The target is a MoaD/ThiS family protein from Ignisphaera, or possibly a single domain of one. The site spans a stretch of beta strands, a helix and an adjoining loop, and the binder is a nanobody, numbered here straight along its chain. All structures and outcomes below are computed, not measured.

Target: MKIRLIGFSGQKYSLDIEHIESETIRDIVTRVKKVLNLSFDDDEIMVVCNDKQLYLDDPIPSGCNEIELYPLAHGG

Starting nanobody: QVQLQESGGGLVQPGGSLRLSCAASGTLISDDVLGWYRQAPGKERELVASIDTLGTKAYAESVEGRFTISRDNVKNTLYLQMNSLKPEDTAMYYCRDYDDGSWGQGTQVTVSS

Structure prediction before any mutation:
Amino acid sequence: MKIRLIGFSGQKYSLDIEHIESETIRDIVTRVKKVLNLSFDDDEIMVVCNDKQLYLDDPIPSGCNEIELYPLAHGG
Amino acid sequence: QVQLQESGGGLVQPGGSLRLSCAASGTLISDDVLGWYRQAPGKERELVASIDTLGTKAYAESVEGRFTISRDNVKNTLYLQMNSLKPEDTAMYYCRDYDDGSWGQGTQVTVSS
């Protein structure tokens, strides 16, 4: 499963993760934060797969091969 | 006291390859999250690639498909295999241990047409 980060520190990052059957979106995001040395709160990101927003306590949907993370701007 | 020593930089033509090494002492790299950063003149130091304790690898999209991060826990050494090098890859390359915040001294990579 591929993870892409768009717009964190003005950069785009990608990683490939072997998904563990019981992992939620939150578990994936936690691993991503650690490997990229990023710190953000749950309400500071949007998670997308197949053009559908996912939530942190959701299981990873079947057919989701690429997850995108976007930073949410604080009130524009 | 963690010490990191980079090597393997040099001058290379566009399309060439280099392999950078980062030898670690004072810690076991198998327990740490590690990364390669680069800094071009007049620019901020940026993350190029990282690897966590589970072997998860992350890349800046500008190097994805061309660079490969890896580590050898027996030799306690982090690597960056750099293929299809471009002039914009010219920079000082640093390894970092995220868990203790240490940096190496850097190794220069110059890609010149």

The target's strands present Lys2, Arg4 and the run from Gln11 to Ile17. Its helix offers Arg31, Lys34, Val35 and Leu36, followed by Asn37 in the loop. Each candidate is made from, and compared with, the parent sequence, meaning the best design so far.

## Ser50 to Arg

In the Ser50 to Arg variant, the binder's predicted hold on the target is far weaker. Ser50, in CDR2, rests against the target's Val35 and hydrogen-bonds to its backbone. With arginine, no reliable pose emerges, probably because such a long, charged side chain cannot fit so close to the helix.

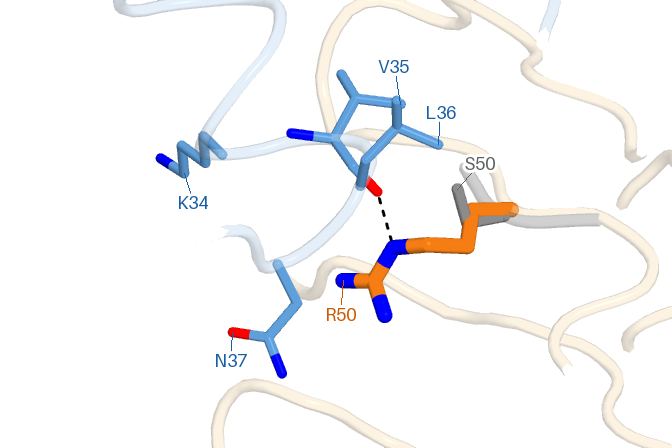
Ser50 to Arg near the target's Lys34 to Asn37, with the old side chain gray, the new one orange and target residues blue. These views use one predicted model apiece and draw its polar contacts as dashes; some don't hold up in repeat predictions, and the text doesn't count them.

## Tyr59 to Leu

Calculations indicate that Tyr59 to Leu is roughly neutral for complex formation. This CDR2 position makes a backbone-to-backbone hydrogen bond with the target's Ser14, which leucine preserves. The binder's Thr56 also settles against the target's Ile17, without evident benefit.

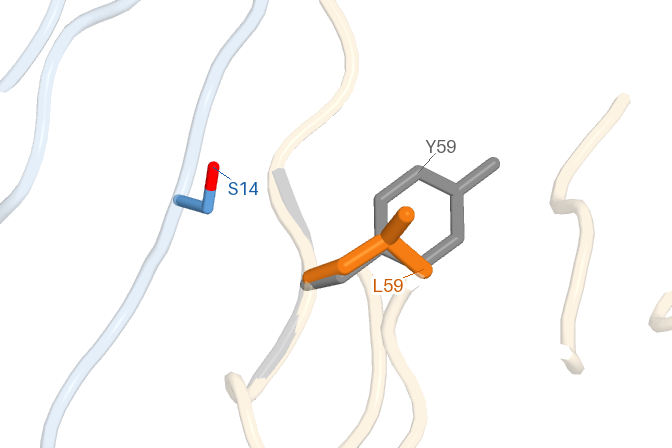
Tyr59 to Leu beside the target's Ser14.

## Val33 to Trp, Thr56 to Trp and Tyr59 to Phe

These three swaps are predicted to be strongly unfavorable together, leaving no dependable pose. In the parent sequence, Val33 of CDR1 leans on the target's Lys34, while Thr56 of CDR2 grazes the strand and helix. Two tryptophans may overcrowd the interface, but no single swap can be blamed.

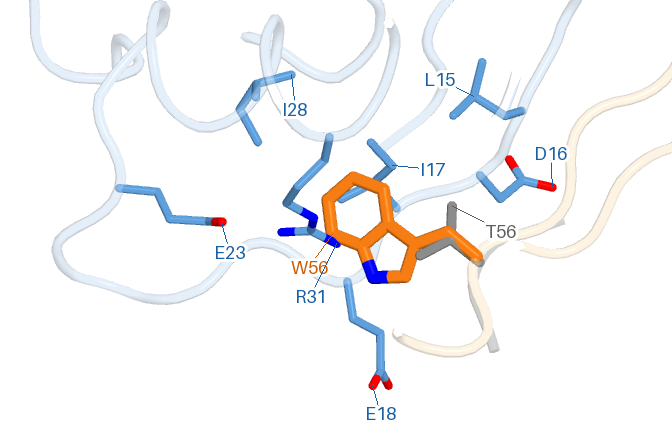
Thr56 to Trp, laid onto the parent's pose, near the target's Leu15 to Glu18 and Arg31.

## Tyr98 to Phe

What Tyr98 to Phe does to predicted binding is strengthen it. Either ring at this CDR3 position sits against the target's Asn37, so the contacts do not explain the gain. Possibly the tyrosine hydroxyl gives up water without finding a partner. Phe98 joins the parent sequence.

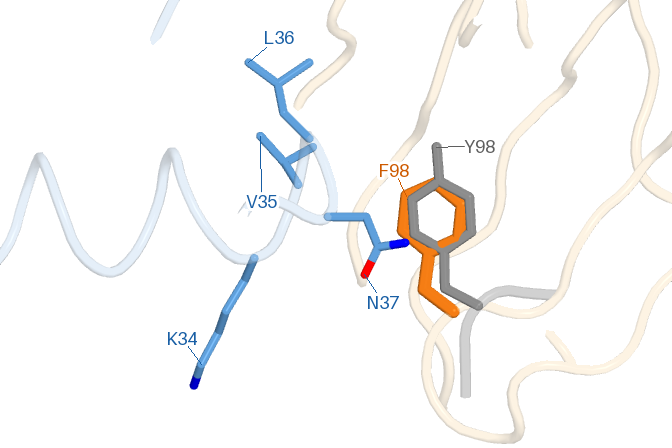
Tyr98 to Phe near the target's Lys34 to Asn37.

## Thr56 to Tyr

Under Thr56 to Tyr, predicted affinity goes down. In the current parent sequence, Thr56 hydrogen-bonds to the target's Arg31. Tyrosine trades that for packing against Ile17, Glu18 and Arg31 and a hydrogen bond to the Glu18 backbone. Elsewhere, the binder's Glu46 and Glu61 meet the target's Gln11 and Tyr13, respectively. The added contact may not repay the lost bond or the cost of fitting a ring.

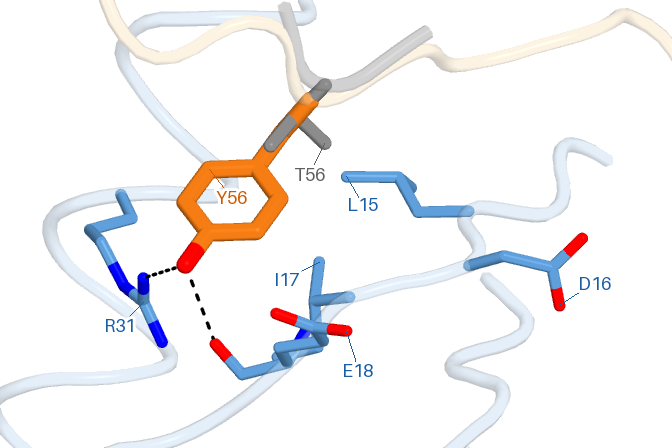
Thr56 to Tyr near the target's Leu15 to Glu18 and Arg31.

## Ser50 to Gln, Asp52 to Trp and Ala58 to Gly

With these swaps, the binder's modelled hold is much weaker, and no pose can be trusted. All three original CDR2 residues touch the target's Val35, and Ala58 also meets Leu36. Enlarging two while stripping the third of its methyl plausibly spoils the fit around the helix.

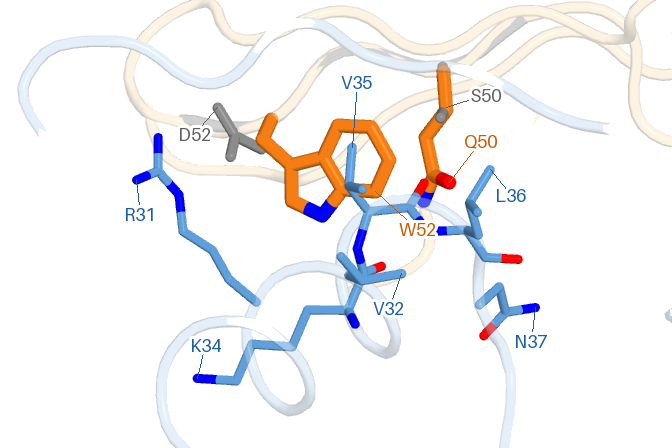
Asp52 to Trp and Ser50 to Gln, laid onto the parent's pose, near the target's Arg31, Lys34 and Val35.

## Asp52 to Gln

Calculations indicate that Asp52 to Gln disfavors complex formation. Glutamine still touches the target's Val35, and the binder's Glu61 picks up Tyr13, so the contacts leave the drop unexplained. A short, negative side chain may better suit a helix bearing Arg31 and Lys34.

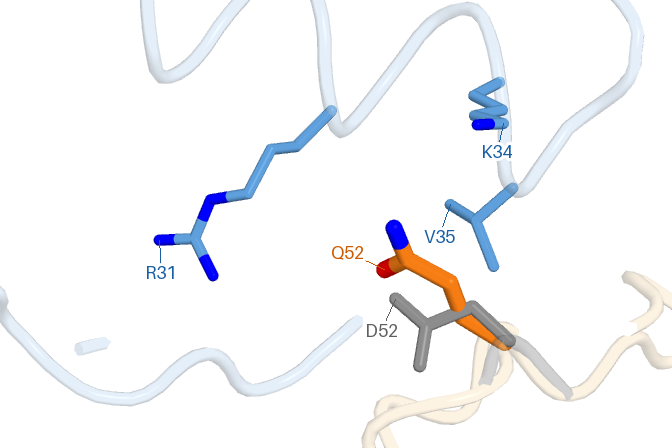
Asp52 to Gln near the target's Arg31, Lys34 and Val35.

## Tyr59 to His

Tyr59 to His has essentially no predicted effect on binding. The smaller, more polar ring keeps the backbone bond to the target's Ser14 and adds no contact of its own. The binder's Glu61 again rests on Tyr13.

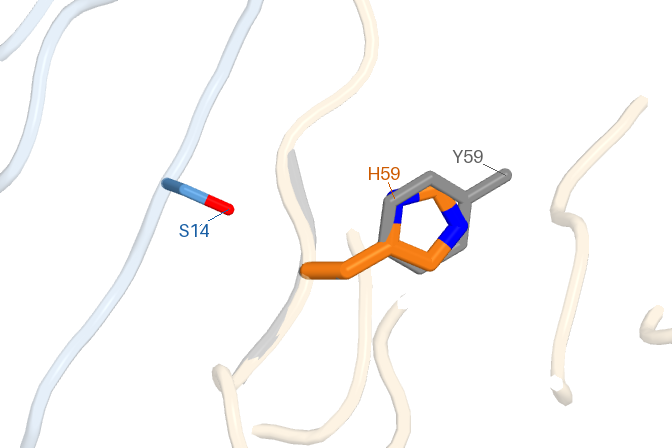
Tyr59 to His beside the target's Ser14.

## Tyr59 to Met

The Tyr59 to Met swap leaves computed binding about as it is. Flexible, nonpolar methionine makes the same backbone bond to the target's Ser14, suggesting that a ring is dispensable here.

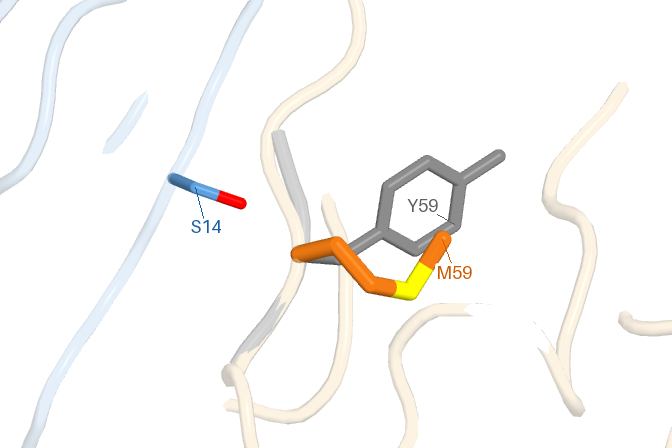
Tyr59 to Met beside the target's Ser14.

## Tyr59 to Ser

Under Tyr59 to Ser, predicted affinity holds steady. Even this small residue retains the backbone bond to the target's Ser14, so bulk seems to matter little. A salt bridge between the binder's Glu64 and the target's Arg4 appears, with no net gain.

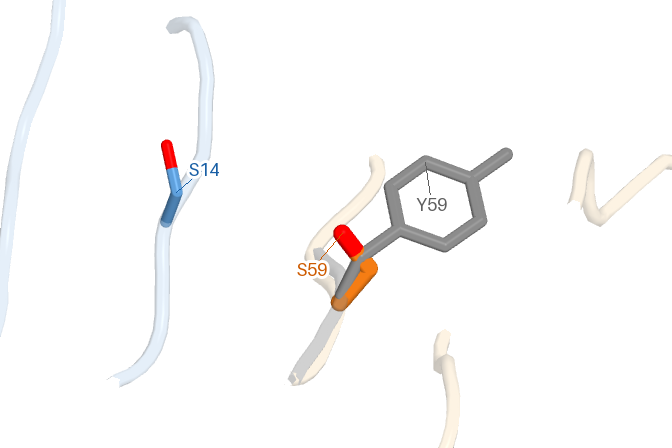
Tyr59 to Ser beside the target's Ser14.

## Arg96 to Glu

In the Arg96 to Glu variant, the binder's predicted hold is about unchanged. Arg96, in CDR3, only brushes the target's Asn37, and glutamate makes no lasting contact. The position is probably too peripheral for a charge reversal to register.

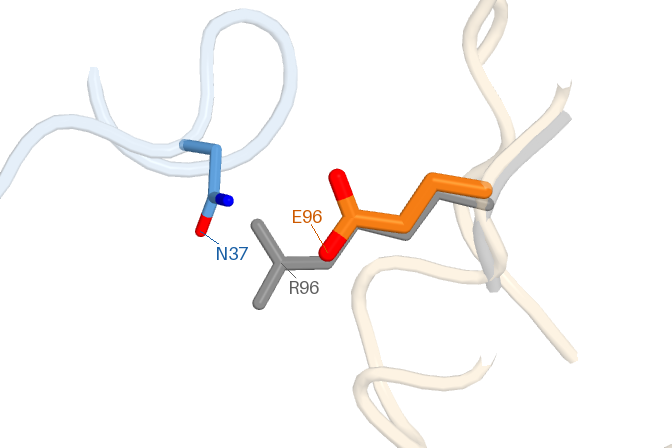
Arg96 to Glu near the target's Asn37.

## Asp52 to Glu, Ala58 to Trp and Arg96 to Phe

Calculations indicate that this combination heavily disfavors complex formation, yielding no convincing pose. Asp52 and Ala58 originally sit against the target's Val35, with Ala58 also on Leu36, while Arg96 lies at the fringe. Tryptophan in alanine's small space is a plausible culprit, though it is never tested alone.

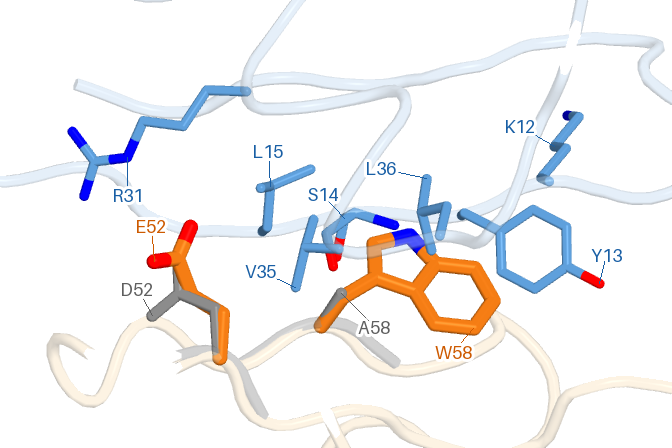
Ala58 to Trp and Asp52 to Glu, laid onto the parent's pose, near the target's Tyr13, Leu15, Val35 and Leu36.

## Tyr59 to Arg

Tyr59 to Arg is favorable for predicted binding. Arginine keeps the backbone bond to the target's Ser14, lies against that residue, hydrogen-bonds to its backbone through the side chain, and forms a salt bridge with Asp16. The binder's Glu61 also contacts Tyr13, as it does in some unimproved candidates. The likely advantage is a long, positive side chain that engages the strand as the earlier residues here do not. Arg59 enters the parent sequence.

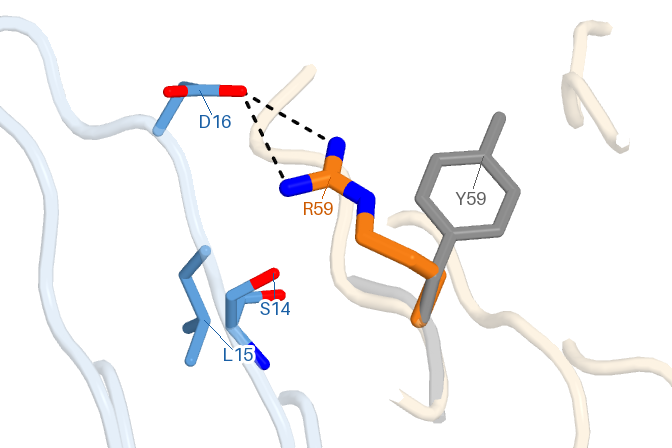
Tyr59 to Arg beside the target's Ser14, Leu15 and Asp16.

## Arg59 to Asp

What Arg59 to Asp does to predicted binding is weaken it. The backbone bond to the target's Ser14 survives, but arginine's side-chain contacts vanish, including the salt bridge to Asp16. Their loss probably explains the drop, which a bridge between the binder's Glu64 and the target's Arg4 does not offset.

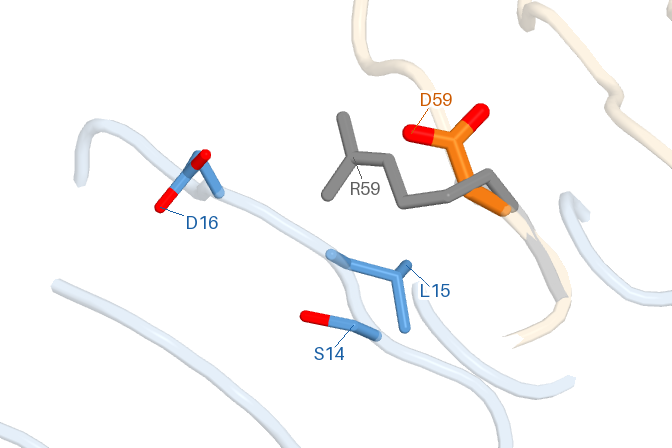
Arg59 to Asp beside the target's Ser14, Leu15 and Asp16.

## Ile29 to Val, Leu54 to Glu and Asp100 to Tyr

Under these three swaps, predicted affinity goes up. Positions 29 in CDR1 and 100 in CDR3 have no stable target contact before or after, and position 54 in CDR2 only skims the target's Arg31 either way. Glutamate might attract that arginine from a distance, but the contacts do not account for the gain, and no swap can be credited alone. All three are carried forward.

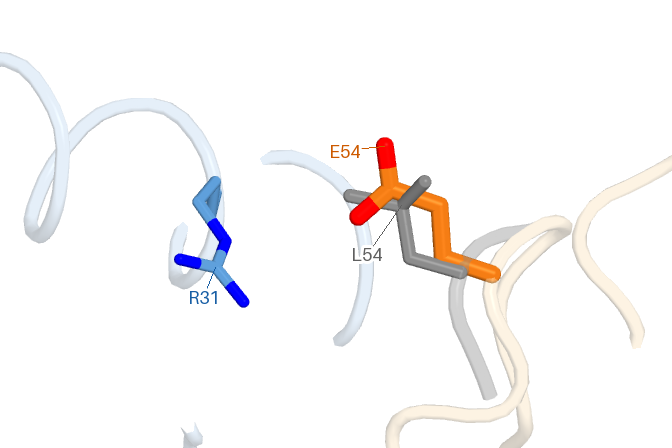
Leu54 to Glu near the target's Arg31.

## Ser50 to Phe, Ile51 to Gly and Arg59 to Lys

In this variant, the binder's expected hold is far weaker, and no credible pose is found. Phenylalanine removes the hydroxyl that bonds to the target's Val35 and may crowd the helix. Ile51 scarcely reaches Val35, but glycine could loosen CDR2. Lysine keeps the positive charge that pairs with Asp16, though its own effect cannot be separated out.

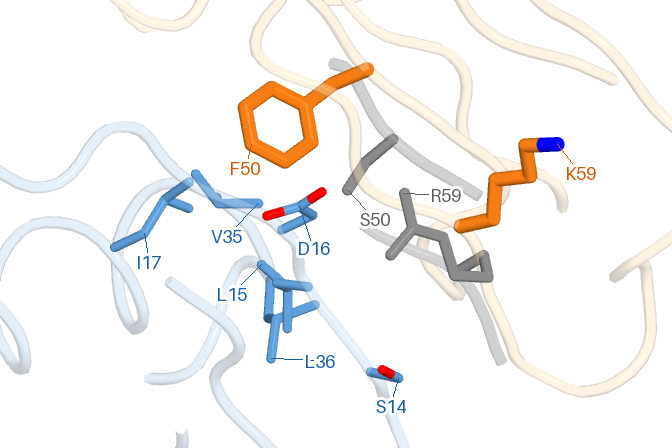
Arg59 to Lys and Ser50 to Phe near the target's Ser14, Asp16, Val35 and Leu36.

## The resulting design

The best design combines Tyr98 to Phe, Tyr59 to Arg, Ile29 to Val, Leu54 to Glu and Asp100 to Tyr. It is predicted to bind far better than the starting nanobody, with a confidently modelled interface.

Final nanobody: QVQLQESGGGLVQPGGSLRLSCAASGTLVSDDVLGWYRQAPGKERELVASIDTEGTKARAESVEGRFTISRDNVKNTLYLQMNSLKPEDTAMYYCRDFDYGSWGQGTQVTVSS

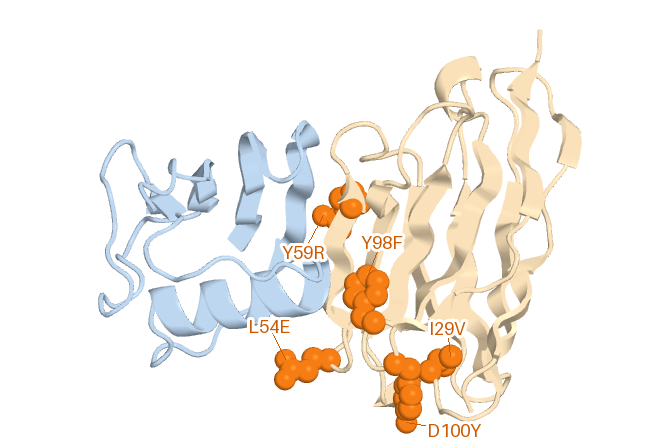
The final complex, with the target pale blue, the binder pale orange and side chains that differ from the start as orange spheres.

## What this target wants

At the target's helix, the predictions favor keeping compact binder residues around Val35: Ser50 with its hydrogen bond, Asp52 and Ala58. The binder's Val33 covers Lys34 and Val35, and Leu47 covers Tyr13 and Leu36. Against the target's Asn37, phenylalanine is preferred to tyrosine at binder position 98.

Along the strands, the predictions favor arginine at binder position 59, which adds a salt bridge with the target's Asp16 to the backbone pairing with Ser14. The nanobody's framework also contributes, although these residues are never varied: Glu46 bonds to Gln11, Ala60 rests on Tyr13, Glu61 engages Arg4, Lys12 and Tyr13, and Glu64 reaches Lys2 and Ser14.

The swaps to avoid, on these predictions, are arginine at 50, glutamine at 52, tyrosine at 56 and aspartate in place of Arg59. More broadly, every candidate that enlarges binder position 50, 52, 56 or 58 fares worse, though several also carry other swaps. The models favor a snug CDR2 against the helix and complementary charges along the strands.